# Fitting an antibody Fv to a pyrin domain

This site asks a binder to handle mixed chemistry. Valines, an isoleucine and tyrosines offer surface to bury, but they sit among glutamates and exposed backbone groups that need polar partners once water is displaced. The target comes from a pyrin domain-containing protein of Testudinoidea, and the site spans both helices and loops.

Target sequence: MPKTVRDHLLSTLANLGEAQLKNFKSKLNEIPLAEGYDNIPKGVLEKADPIELTDKMIQSYQETYAVVVAEEDSRRAAI

Starting Fv: VH: EVQLVESGGGLVQPGGSLRLSCAASGFTLSKYFMNWVRQAPGKGLEWVGFIVNVGDSDTTEYSTSVKGRFTISRDNSKNTLYLQMNSLRAEDTAVYYCARSDSTMAFAFWGQGTLVTVSS VL: DIQMTQSPSSLSASVGDRVTITCRASSSVNNLHWYQQKPGKAPKLLIYDTSSLQSGVPSRFSGSGSGTDYTLTISSLQPEDFATYYCQQFYFRHGTFGQGTKLEIK

Folding the sequences together gives this model.
């Protein structure tokens, strides 16, 4: 089976250290998004482990935009 | 009412360049996924690429058939999408459509297309 | 890239017929959509996300499937339904269309 979007995103997020993940979440809460998308609330992000964060991003942004958002959020967080 | 109008098509020699425009009205173009899709005469549809904004930057993706030769951009002050086509080949001959989508990548809104003919 | 193969490539049918067009992906996909295109016109979205009917599309159109095998069904063919039909997926960063199915008057 080819790798899924979920597999790619989870691998990226699971490889972040604690400080990196915290910064990623902070930037993700504030990143400007395309029409029809809302940022994930801070309270949800603060408690999410990499698995929960992956699933929440896909739920919130759908697969294609979740990848785009994750890449830009990583860039803004200097990861 | 959402409208998309392509322009800039024409006859060009192999190796040449051409820039297509897609004027959008009824929505703010910079807030959506915008796509180019082409159709060679008598043939099927082929996705060319997309542009979408996230943060303060644009992200683009291209099909392998055009990557490195075509560039998608937009001018938000004119609400206009562009396709810059370089190093054109005979197989690039097609009607070029612009299309709006969201993250589902279903193309719900299309222009009427502009014909590009690449011929000696 | 994921290849999309439609069957049949063409078919002839009469008004009132039930028509089924299939689309097979070379590997499992999630975002399968269906379009109708008439000569000289832009494609029109019919079905998105496998089975969701686009606004303004008659209920005689329906979609189903999962994994690699998907179908578009027209329950009672009307004169305005003679057209070419395309399936389309988008996976990760690239999209592909099926080669098309031309539906003609018998």
């Amino acid at each position: 089976m080819p790798k899924t979007v979920r597999d790619h995103l989870l691998s990226t997020l699971a490889n972040l250290g604690e400080a990196q993940l915290k910064n990623f979440k902070s930037k993700l809460n504030e990143i400007p998004l395309a029409e029809g998308y809302d940022n994930i609330p801070k309270g949800v992000l603060e408690k999410a482990d990499p698995i929960e964060l992956t699933d929440k991003m896909i739920q919130s942004y759908q697969e294609t935009y979740a990848v785009v958002v994750a890449e830009e959020d990583s860039r803004r967080a200097a990861i | 009412e959402v409208q998309l109008v392509e322009s800039g098509g024409g006859l060009v020699q192999p190796g040449g360049s051409l820039r297509l425009s897609c004027a959008a009205s009824g929505f703010t173009l910079s807030k959506y996924f915008m796509n180019w899709v082409r159709q060679a005469p008598g043939k099927g549809l082929e996705w060319v690429g997309f542009i979408v904004n996230v943060g303060d930057s644009d992200t683009t993706e291209y099909s392998t058939s055009v990557k490195g030769r075509f560039t998608i951009s937009r001018d938000n002050s004119k609400n206009t999408l562009y396709l810059q086509m370089n190093s054109l080949r005979a197989e690039d001959t097609a009607v070029y459509y612009c299309a709006r989508s969201d993250s589902t990548m279903a193309f719900a809104f299309w222009g009427q297309g502009t014909l590009v003919t690449v011929s000696s | 890239d994921i290849q999309m193969t439609q069957s049949p490539s063409s078919l002839s049918a009469s008004v009132g017929d039930r028509v089924t067009i299939t689309c097979r992906a070379s590997s499992s996909v999630n975002n399968l959509h269906w379009y109708q295109q008439k000569p000289g016109k832009a494609p029109k979205l019919l079905i998105y996300d496998t089975s969701s009917l686009q606004s303004g599309v008659p209920s005689r159109f329906s979609g189903s499937g999962s994994g690699t095998d998907y179908t578009l069904t027209i329950s009672s063919l009307q004169p305005e339904d003679f057209a070419t039909y395309y399936c389309q997926q988008f996976y990760f960063r690239h999209g592909t269309f099926g080669q098309g199915t031309k539906l003609e008057i018998k």

All structures and effects described here are predictions from a structural model, plausible but unverified by experiment.

Binder residues carry H: for the heavy chain or L: for the light chain, and target residues have no prefix. Numbering is sequential along each chain. Each mutant is built on and compared with the reference, meaning the best design so far, beginning with the starting Fv.

## CDR-L3 and the first two heavy-chain loops

L:F92Y adds a hydroxyl to a CDR-L3 ring that rests on His8 and Val67, both in target helices. The mutation is predicted to leave binding about unchanged, so the reference stays. The tyrosine keeps those contacts and also reaches Val5, but its hydroxyl finds no hydrogen-bond partner on the target, which may be why it adds nothing.

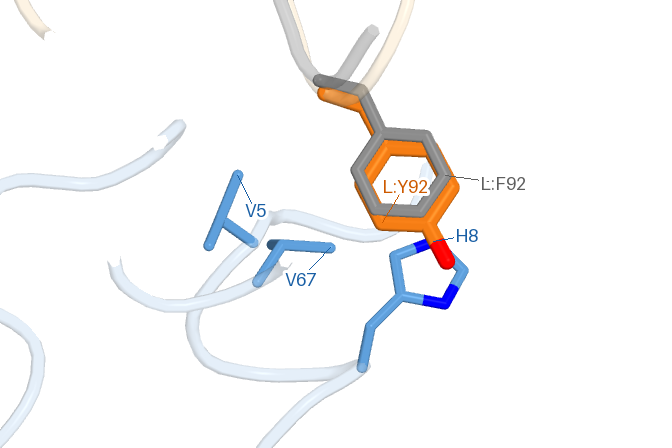
L:F92Y beside Val5, His8 and Val67, with the old side chain in gray, the new one in orange and target residues in blue. The close-ups each come from a single predicted structure, whose polar contacts are dashed; some don't hold up in repeat predictions, and the text doesn't count them.

H:V54I lengthens a CDR-H2 side chain nestled among Ile31, Tyr65, Val68, Val69 and Glu72. Judged against the reference, it confers greatly diminished predicted binding. The model cannot place this mutant reliably, so there are no new contacts to read. My inference is that valine already fills this largely hydrophobic pocket, leaving no room for another carbon.

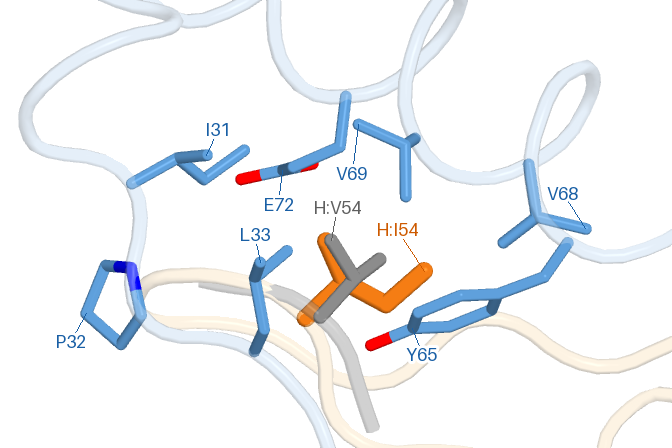
H:V54I with target residues including Ile31, Tyr65, Val68, Val69 and Glu72.

H:Y32H puts a smaller ring in CDR-H1, where the tyrosine lies against Glu35 in a target loop. This mutant is predicted to bind far better and becomes the reference. The histidine still lies against Glu35, and H:Asn53 gains contact with Ala34, while H:Lys31 loses its packing and salt bridge with Glu35. A compact polar ring may let the loops settle together more comfortably, though the contacts alone do not explain so large a gain.

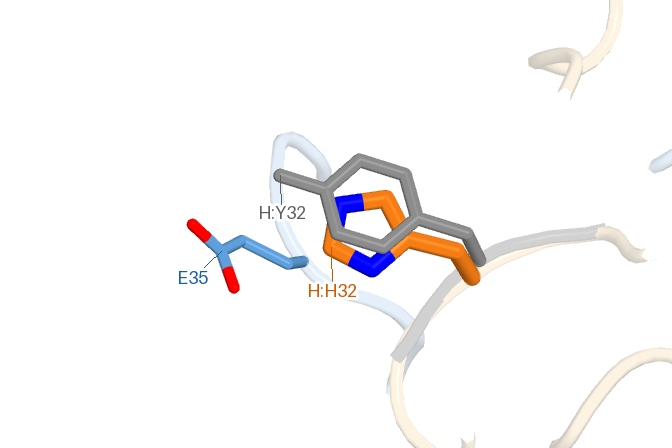
H:Y32H next to Glu35.

L:F92W enlarges the CDR-L3 ring, which in the new reference touches Val5 as well as His8 and Val67. In the model, tryptophan makes the binder plainly stickier toward the target, and it is carried forward alongside H:Y32H. Its partners are the same, so the likely benefit is that the broad indole covers this patch more fully than a six-membered ring can.

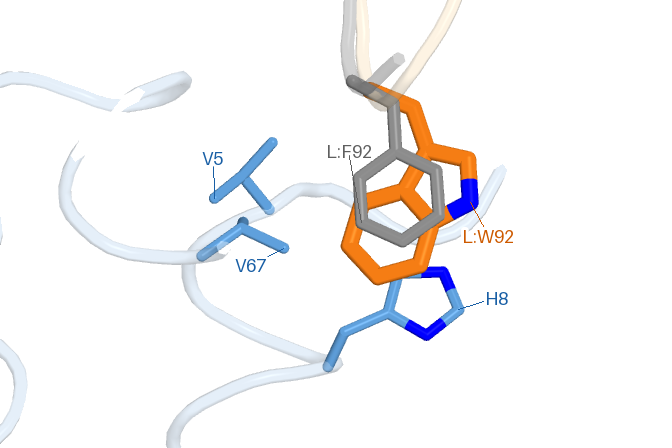
L:F92W against Val5, His8 and Val67.

## CDR-H3 and the charge pair at Glu71

H:T104N swaps a branched hydroxyl side chain for an amide at a CDR-H3 position that only grazes Gln62. The change seems to hurt predicted binding badly. The asparagine hydrogen-bonds to Gln62 through its backbone, and contacts appear at H:Lys31 and L:Trp92, but H:Phe50 leaves Thr64, H:Val52 leaves Val68 and H:Asn53 leaves Ala34. Threonine may matter mainly for the loop shape that seats the rest of the heavy chain.

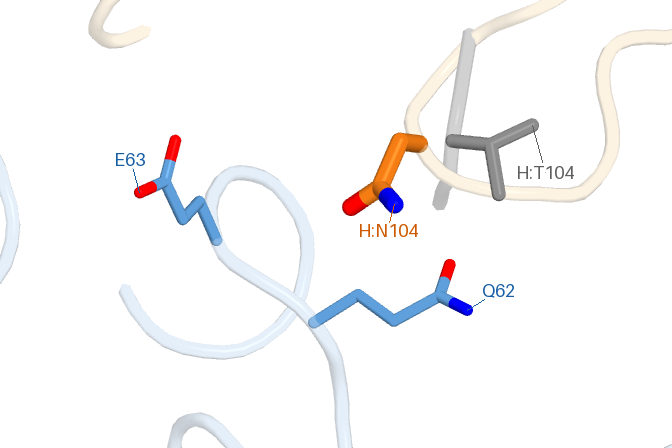
H:T104N near Gln62 and Glu63.

H:S103P alters a closely surrounded CDR-H3 residue. The serine's backbone hydrogen-bonds to Tyr37 and Thr64, its hydroxyl bonds to the backbone of Tyr61 and Tyr65, and it packs against Tyr37, Gln62 and Tyr65. Predicted binding after this mutation is sharply reduced. Proline keeps only the packing on Tyr37. With neither a hydroxyl nor a backbone NH, it cannot reproduce the network, and new hydrogen bonds from H:Ser57 and L:Trp92 apparently do not compensate.

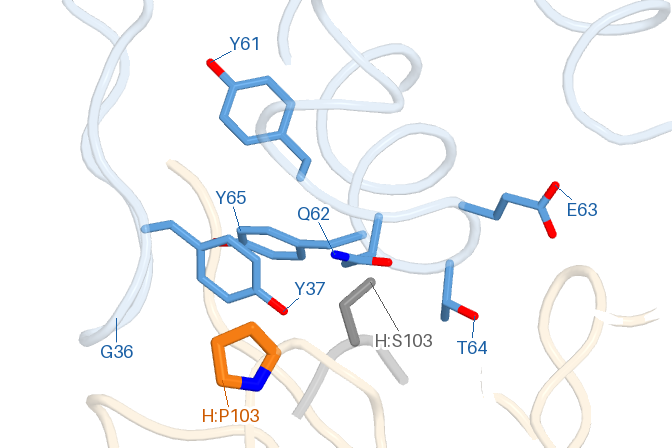
H:S103P among target residues including Tyr37, Tyr61, Gln62, Thr64 and Tyr65.

L:R93K keeps the positive charge of a CDR-L3 residue that forms a salt bridge with Glu71. The mutation is predicted to weaken binding. Lysine still pairs with Glu71, but the separate bridge between H:Asp56 and Arg76 disappears. Arginine's longer reach and flat guanidinium group may support a pose in which both pairs can form.

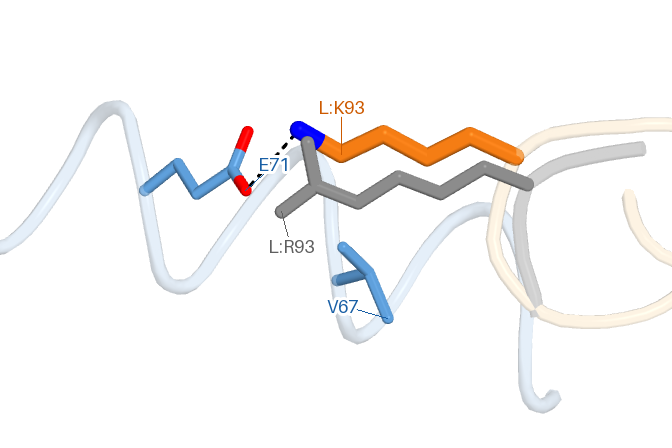
L:R93K with Val67 and Glu71.

H:S103T adds a methyl group while retaining the hydroxyl that, in serine, bonds to the backbone of Tyr61 and Tyr65. Against the reference, it confers much poorer modelled binding. Threonine merely rests on Gly36 and Tyr37, without serine's hydrogen bonds. H:Phe33 also comes off Thr64, and H:Phe50 and H:Val52 come off Val68. A hydroxyl alone is evidently insufficient, probably because the space is too tight for a branch.

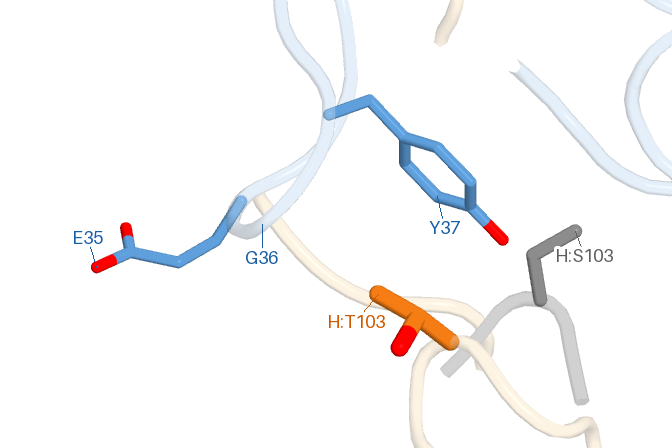
H:S103T near Glu35, Gly36 and Tyr37, with the old binder laid onto the new pose.

H:M105R introduces a charge where a CDR-H3 methionine packs on Thr64. This mutant is expected to bind far worse than the reference. Arginine still touches Thr64 but forms no salt bridge with the target. The light chain gains some contacts, while H:Phe33 loses Thr64 and both H:Phe50 and H:Val52 lose Val68. An unpaired charge likely disturbs the nonpolar cluster over this helix.

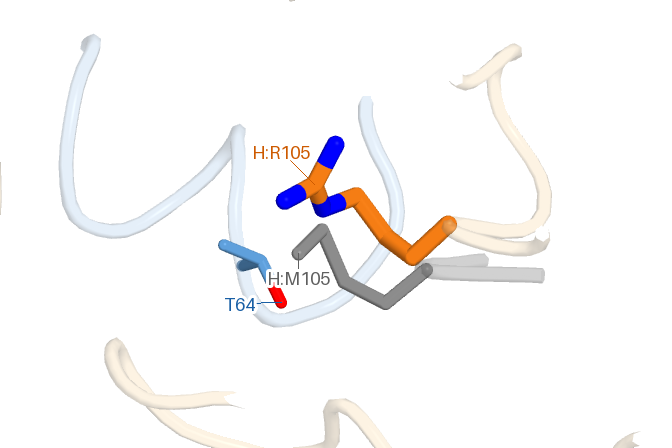
H:M105R beside Thr64.

H:S103F places an aromatic ring where serine sits between Tyr37, Gln62 and Tyr65. The mutation renders the modelled binder far less sticky toward the target. No dependable bound arrangement emerges, so the reason is an inference: phenylalanine is probably too bulky, and its side chain offers the target backbone no hydrogen bond.

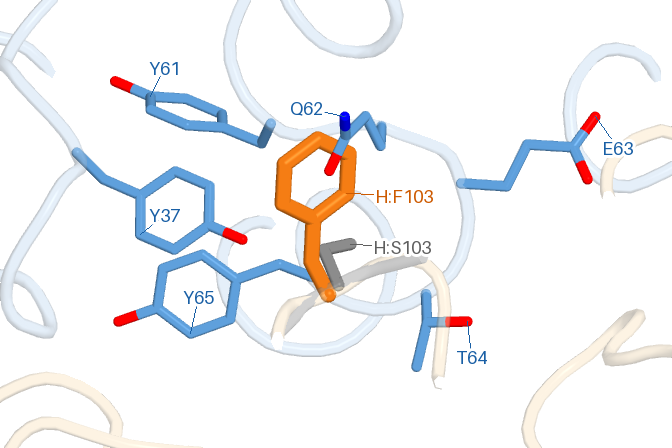
H:S103F with target residues including Tyr37, Tyr61, Gln62 and Tyr65, the mutant laid onto the earlier design's pose.

## Around the helix from Thr64 to Val68

L:W92T replaces the indole covering Val5, His8 and Val67 with a small polar side chain. By the model's estimate, the change hurts a great deal. That packing vanishes, and the threonine instead makes a backbone hydrogen bond to Thr64. Other hydrogen bonds rearrange, and H:Phe33 and H:Val52 lose their hold on Thr64 and Val68, respectively. Together with the phenylalanine and tyrosine results, this suggests that the patch rewards broad aromatic coverage.

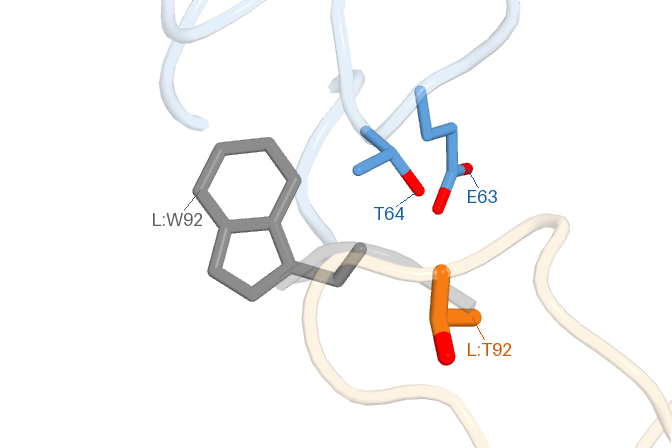
L:W92T near Glu63 and Thr64, with the old binder laid onto the new pose.

H:F33V shrinks a CDR-H1 side chain that packs against Thr64 and Tyr65. Predicted binding falls steeply, and the model finds no convincing way to seat the mutant. Valine is hydrophobic too, but it probably lacks the reach and flat face needed to cover these residues, leaving a gap.

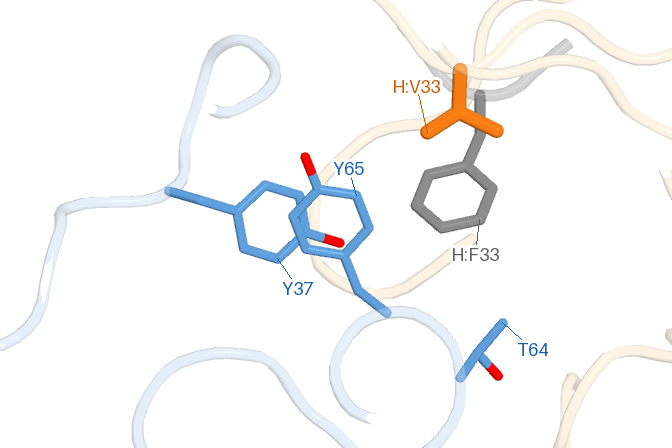
H:F33V with Tyr37, Thr64 and Tyr65.

H:T59P stiffens the backbone at a CDR-H2 position that touches Val68. The mutation is predicted to leave binding essentially where it was, and it is not adopted. Proline touches Val68 too, while H:Ser57 gains a hydrogen bond to Glu72 and H:Ser103 loses its bond to Thr64. Modest nonpolar contact seems sufficient here, with or without a hydroxyl.

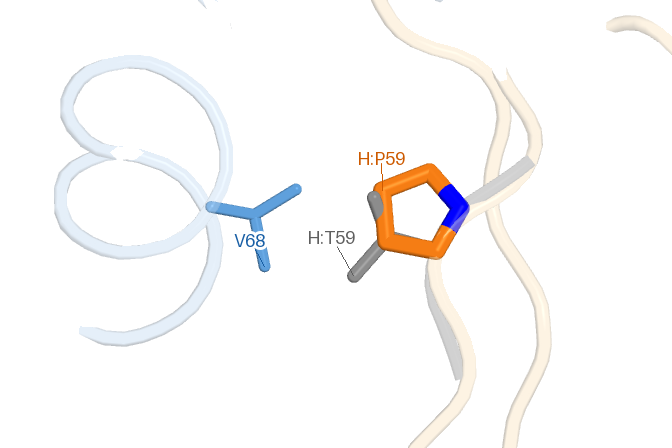
H:T59P against Val68.

## The Pro32 to Tyr37 loop and the interface rim

H:D102Y exchanges a CDR-H3 carboxylate that just brushes Tyr37 for a large ring. Judged against the reference, it confers far weaker predicted binding. The tyrosine makes no lasting contact with the target. Despite gains elsewhere, including a hydrogen bond from H:His32 to Glu35, H:Ser103 loses its bond to Tyr37, and CDR-H2 packing on Ala34 and Val68 is reduced. The aspartate may help hold its neighbour H:Ser103 in position.

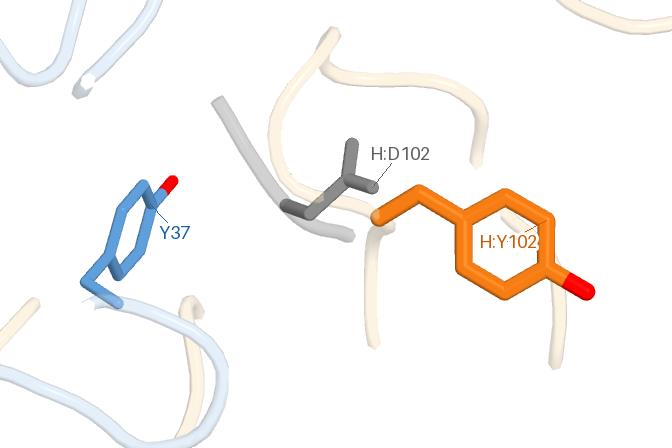
H:D102Y near Tyr37.

H:N53D makes a CDR-H2 residue acidic with little change in shape. The asparagine packs on Ala34 and hydrogen-bonds to Tyr65 through its backbone. The mutant binds far worse in the prediction. The backbone bond survives, but the Ala34 contact goes, and H:Asp56 loses its Arg76 salt bridge while coming to rest on Pro32. A negative charge may be poorly accommodated against this loop, which also carries Glu35.

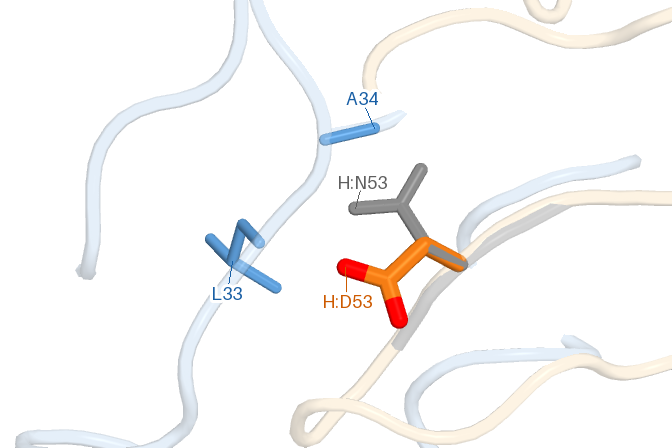
H:N53D beside Leu33 and Ala34.

L:S28L puts a hydrophobic side chain at a CDR-L1 position with no persistent target contact. The model makes this binder less sticky toward the target. Leucine finds no stable partner either, and nothing else in the contacts changes, so they do not explain the decline.

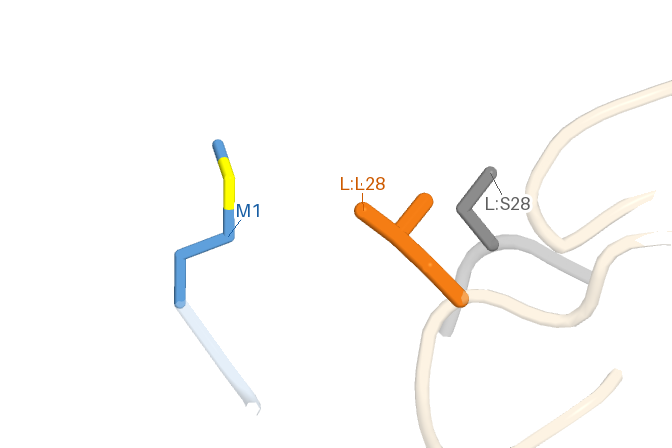
L:S28L with the target's Met1.

H:G55Q adds a side chain to the CDR-H2 glycine that makes a backbone-to-backbone hydrogen bond with Pro32. The change seems to hurt severely in the prediction, and no trustworthy complex results. Glycine can adopt backbone angles and approach distances that are difficult for other residues, and this loop may need either freedom to meet Pro32.

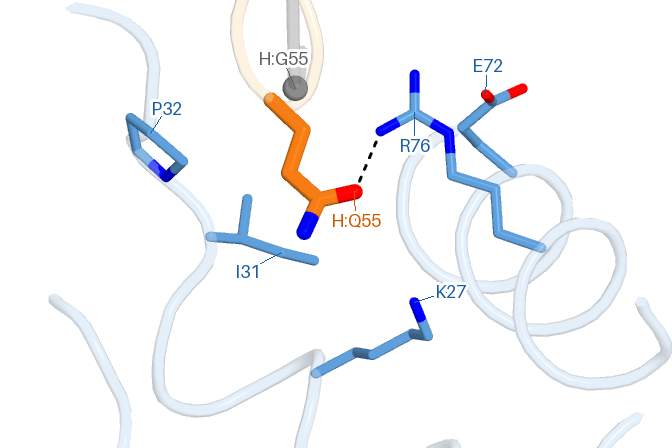
H:G55Q with Lys27, Ile31, Pro32, Glu72 and Arg76.

H:S103D substitutes a carboxylate for the CDR-H3 hydroxyl that bonds to the backbone of Tyr61 and Tyr65. Predicted binding is greatly reduced. Aspartate packs on Tyr37 and Gln62 but makes none of serine's hydrogen bonds, and H:Asn53 loses Ala34. A charged carboxylate cannot donate to backbone carbonyls and is costly to bury. Like proline, threonine and phenylalanine, it appears to lack serine's combination of small size and a well-placed donor.

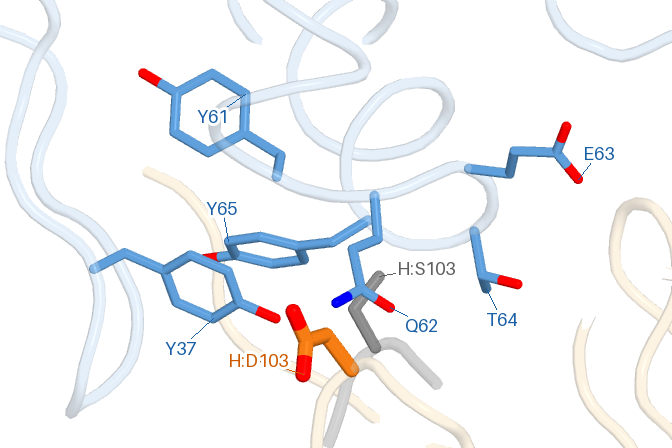
H:S103D among target residues including Tyr37, Tyr61, Gln62 and Tyr65.

## What this target wants from a binder

The best design carries H:Y32H and L:F92W. It is predicted to bind far better than the starting Fv, and its interface is modelled with confidence.

Final Fv: VH: EVQLVESGGGLVQPGGSLRLSCAASGFTLSKHFMNWVRQAPGKGLEWVGFIVNVGDSDTTEYSTSVKGRFTISRDNSKNTLYLQMNSLRAEDTAVYYCARSDSTMAFAFWGQGTLVTVSS VL: DIQMTQSPSSLSASVGDRVTITCRASSSVNNLHWYQQKPGKAPKLLIYDTSSLQSGVPSRFSGSGSGTDYTLTISSLQPEDFATYYCQQFYWRHGTFGQGTKLEIK

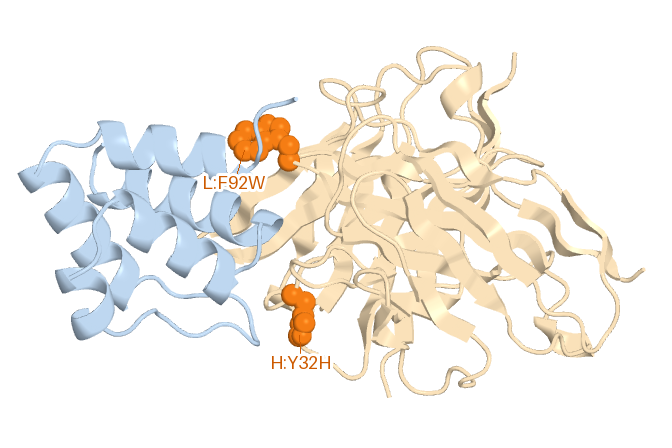
The whole final complex, with the target in pale blue, the binder in pale orange and the side chains that differ from the start as orange spheres.

The predictions favor nonpolar cover over the helix bearing Thr64, Tyr65 and Val68, supplied by H:Phe33, H:Phe50, H:Val52 and H:Met105. Keep a ring at H:33 and an uncharged side chain at H:105. The pocket by Ile31 and Val69 prefers valine to isoleucine at H:54, whereas the Val5, His8 and Val67 patch prefers a large aromatic at L:92, with tryptophan the best of those tried.

For the polar contacts, the predictions favor precise fit: serine at H:103 to bond with the target backbone, glycine at H:55 against Pro32, neutral asparagine at H:53 by Ala34, and histidine over tyrosine at H:32 beside Glu35. Arginine is preferred to lysine at L:93 opposite Glu71, and H:Asp56 pairs with Arg76. H:Asp102 and H:Thr104 are worth keeping despite their slight direct contact, while H:59 tolerates proline.

The predictions argue against extra bulk at the snug positions, new charges at H:53, H:103 or H:105, and a leucine with nothing to pack on at L:28. They also caution against trading packing on Thr64 and Val68 for a hydrogen bond elsewhere, since the mutants that do so have much weaker predicted binding.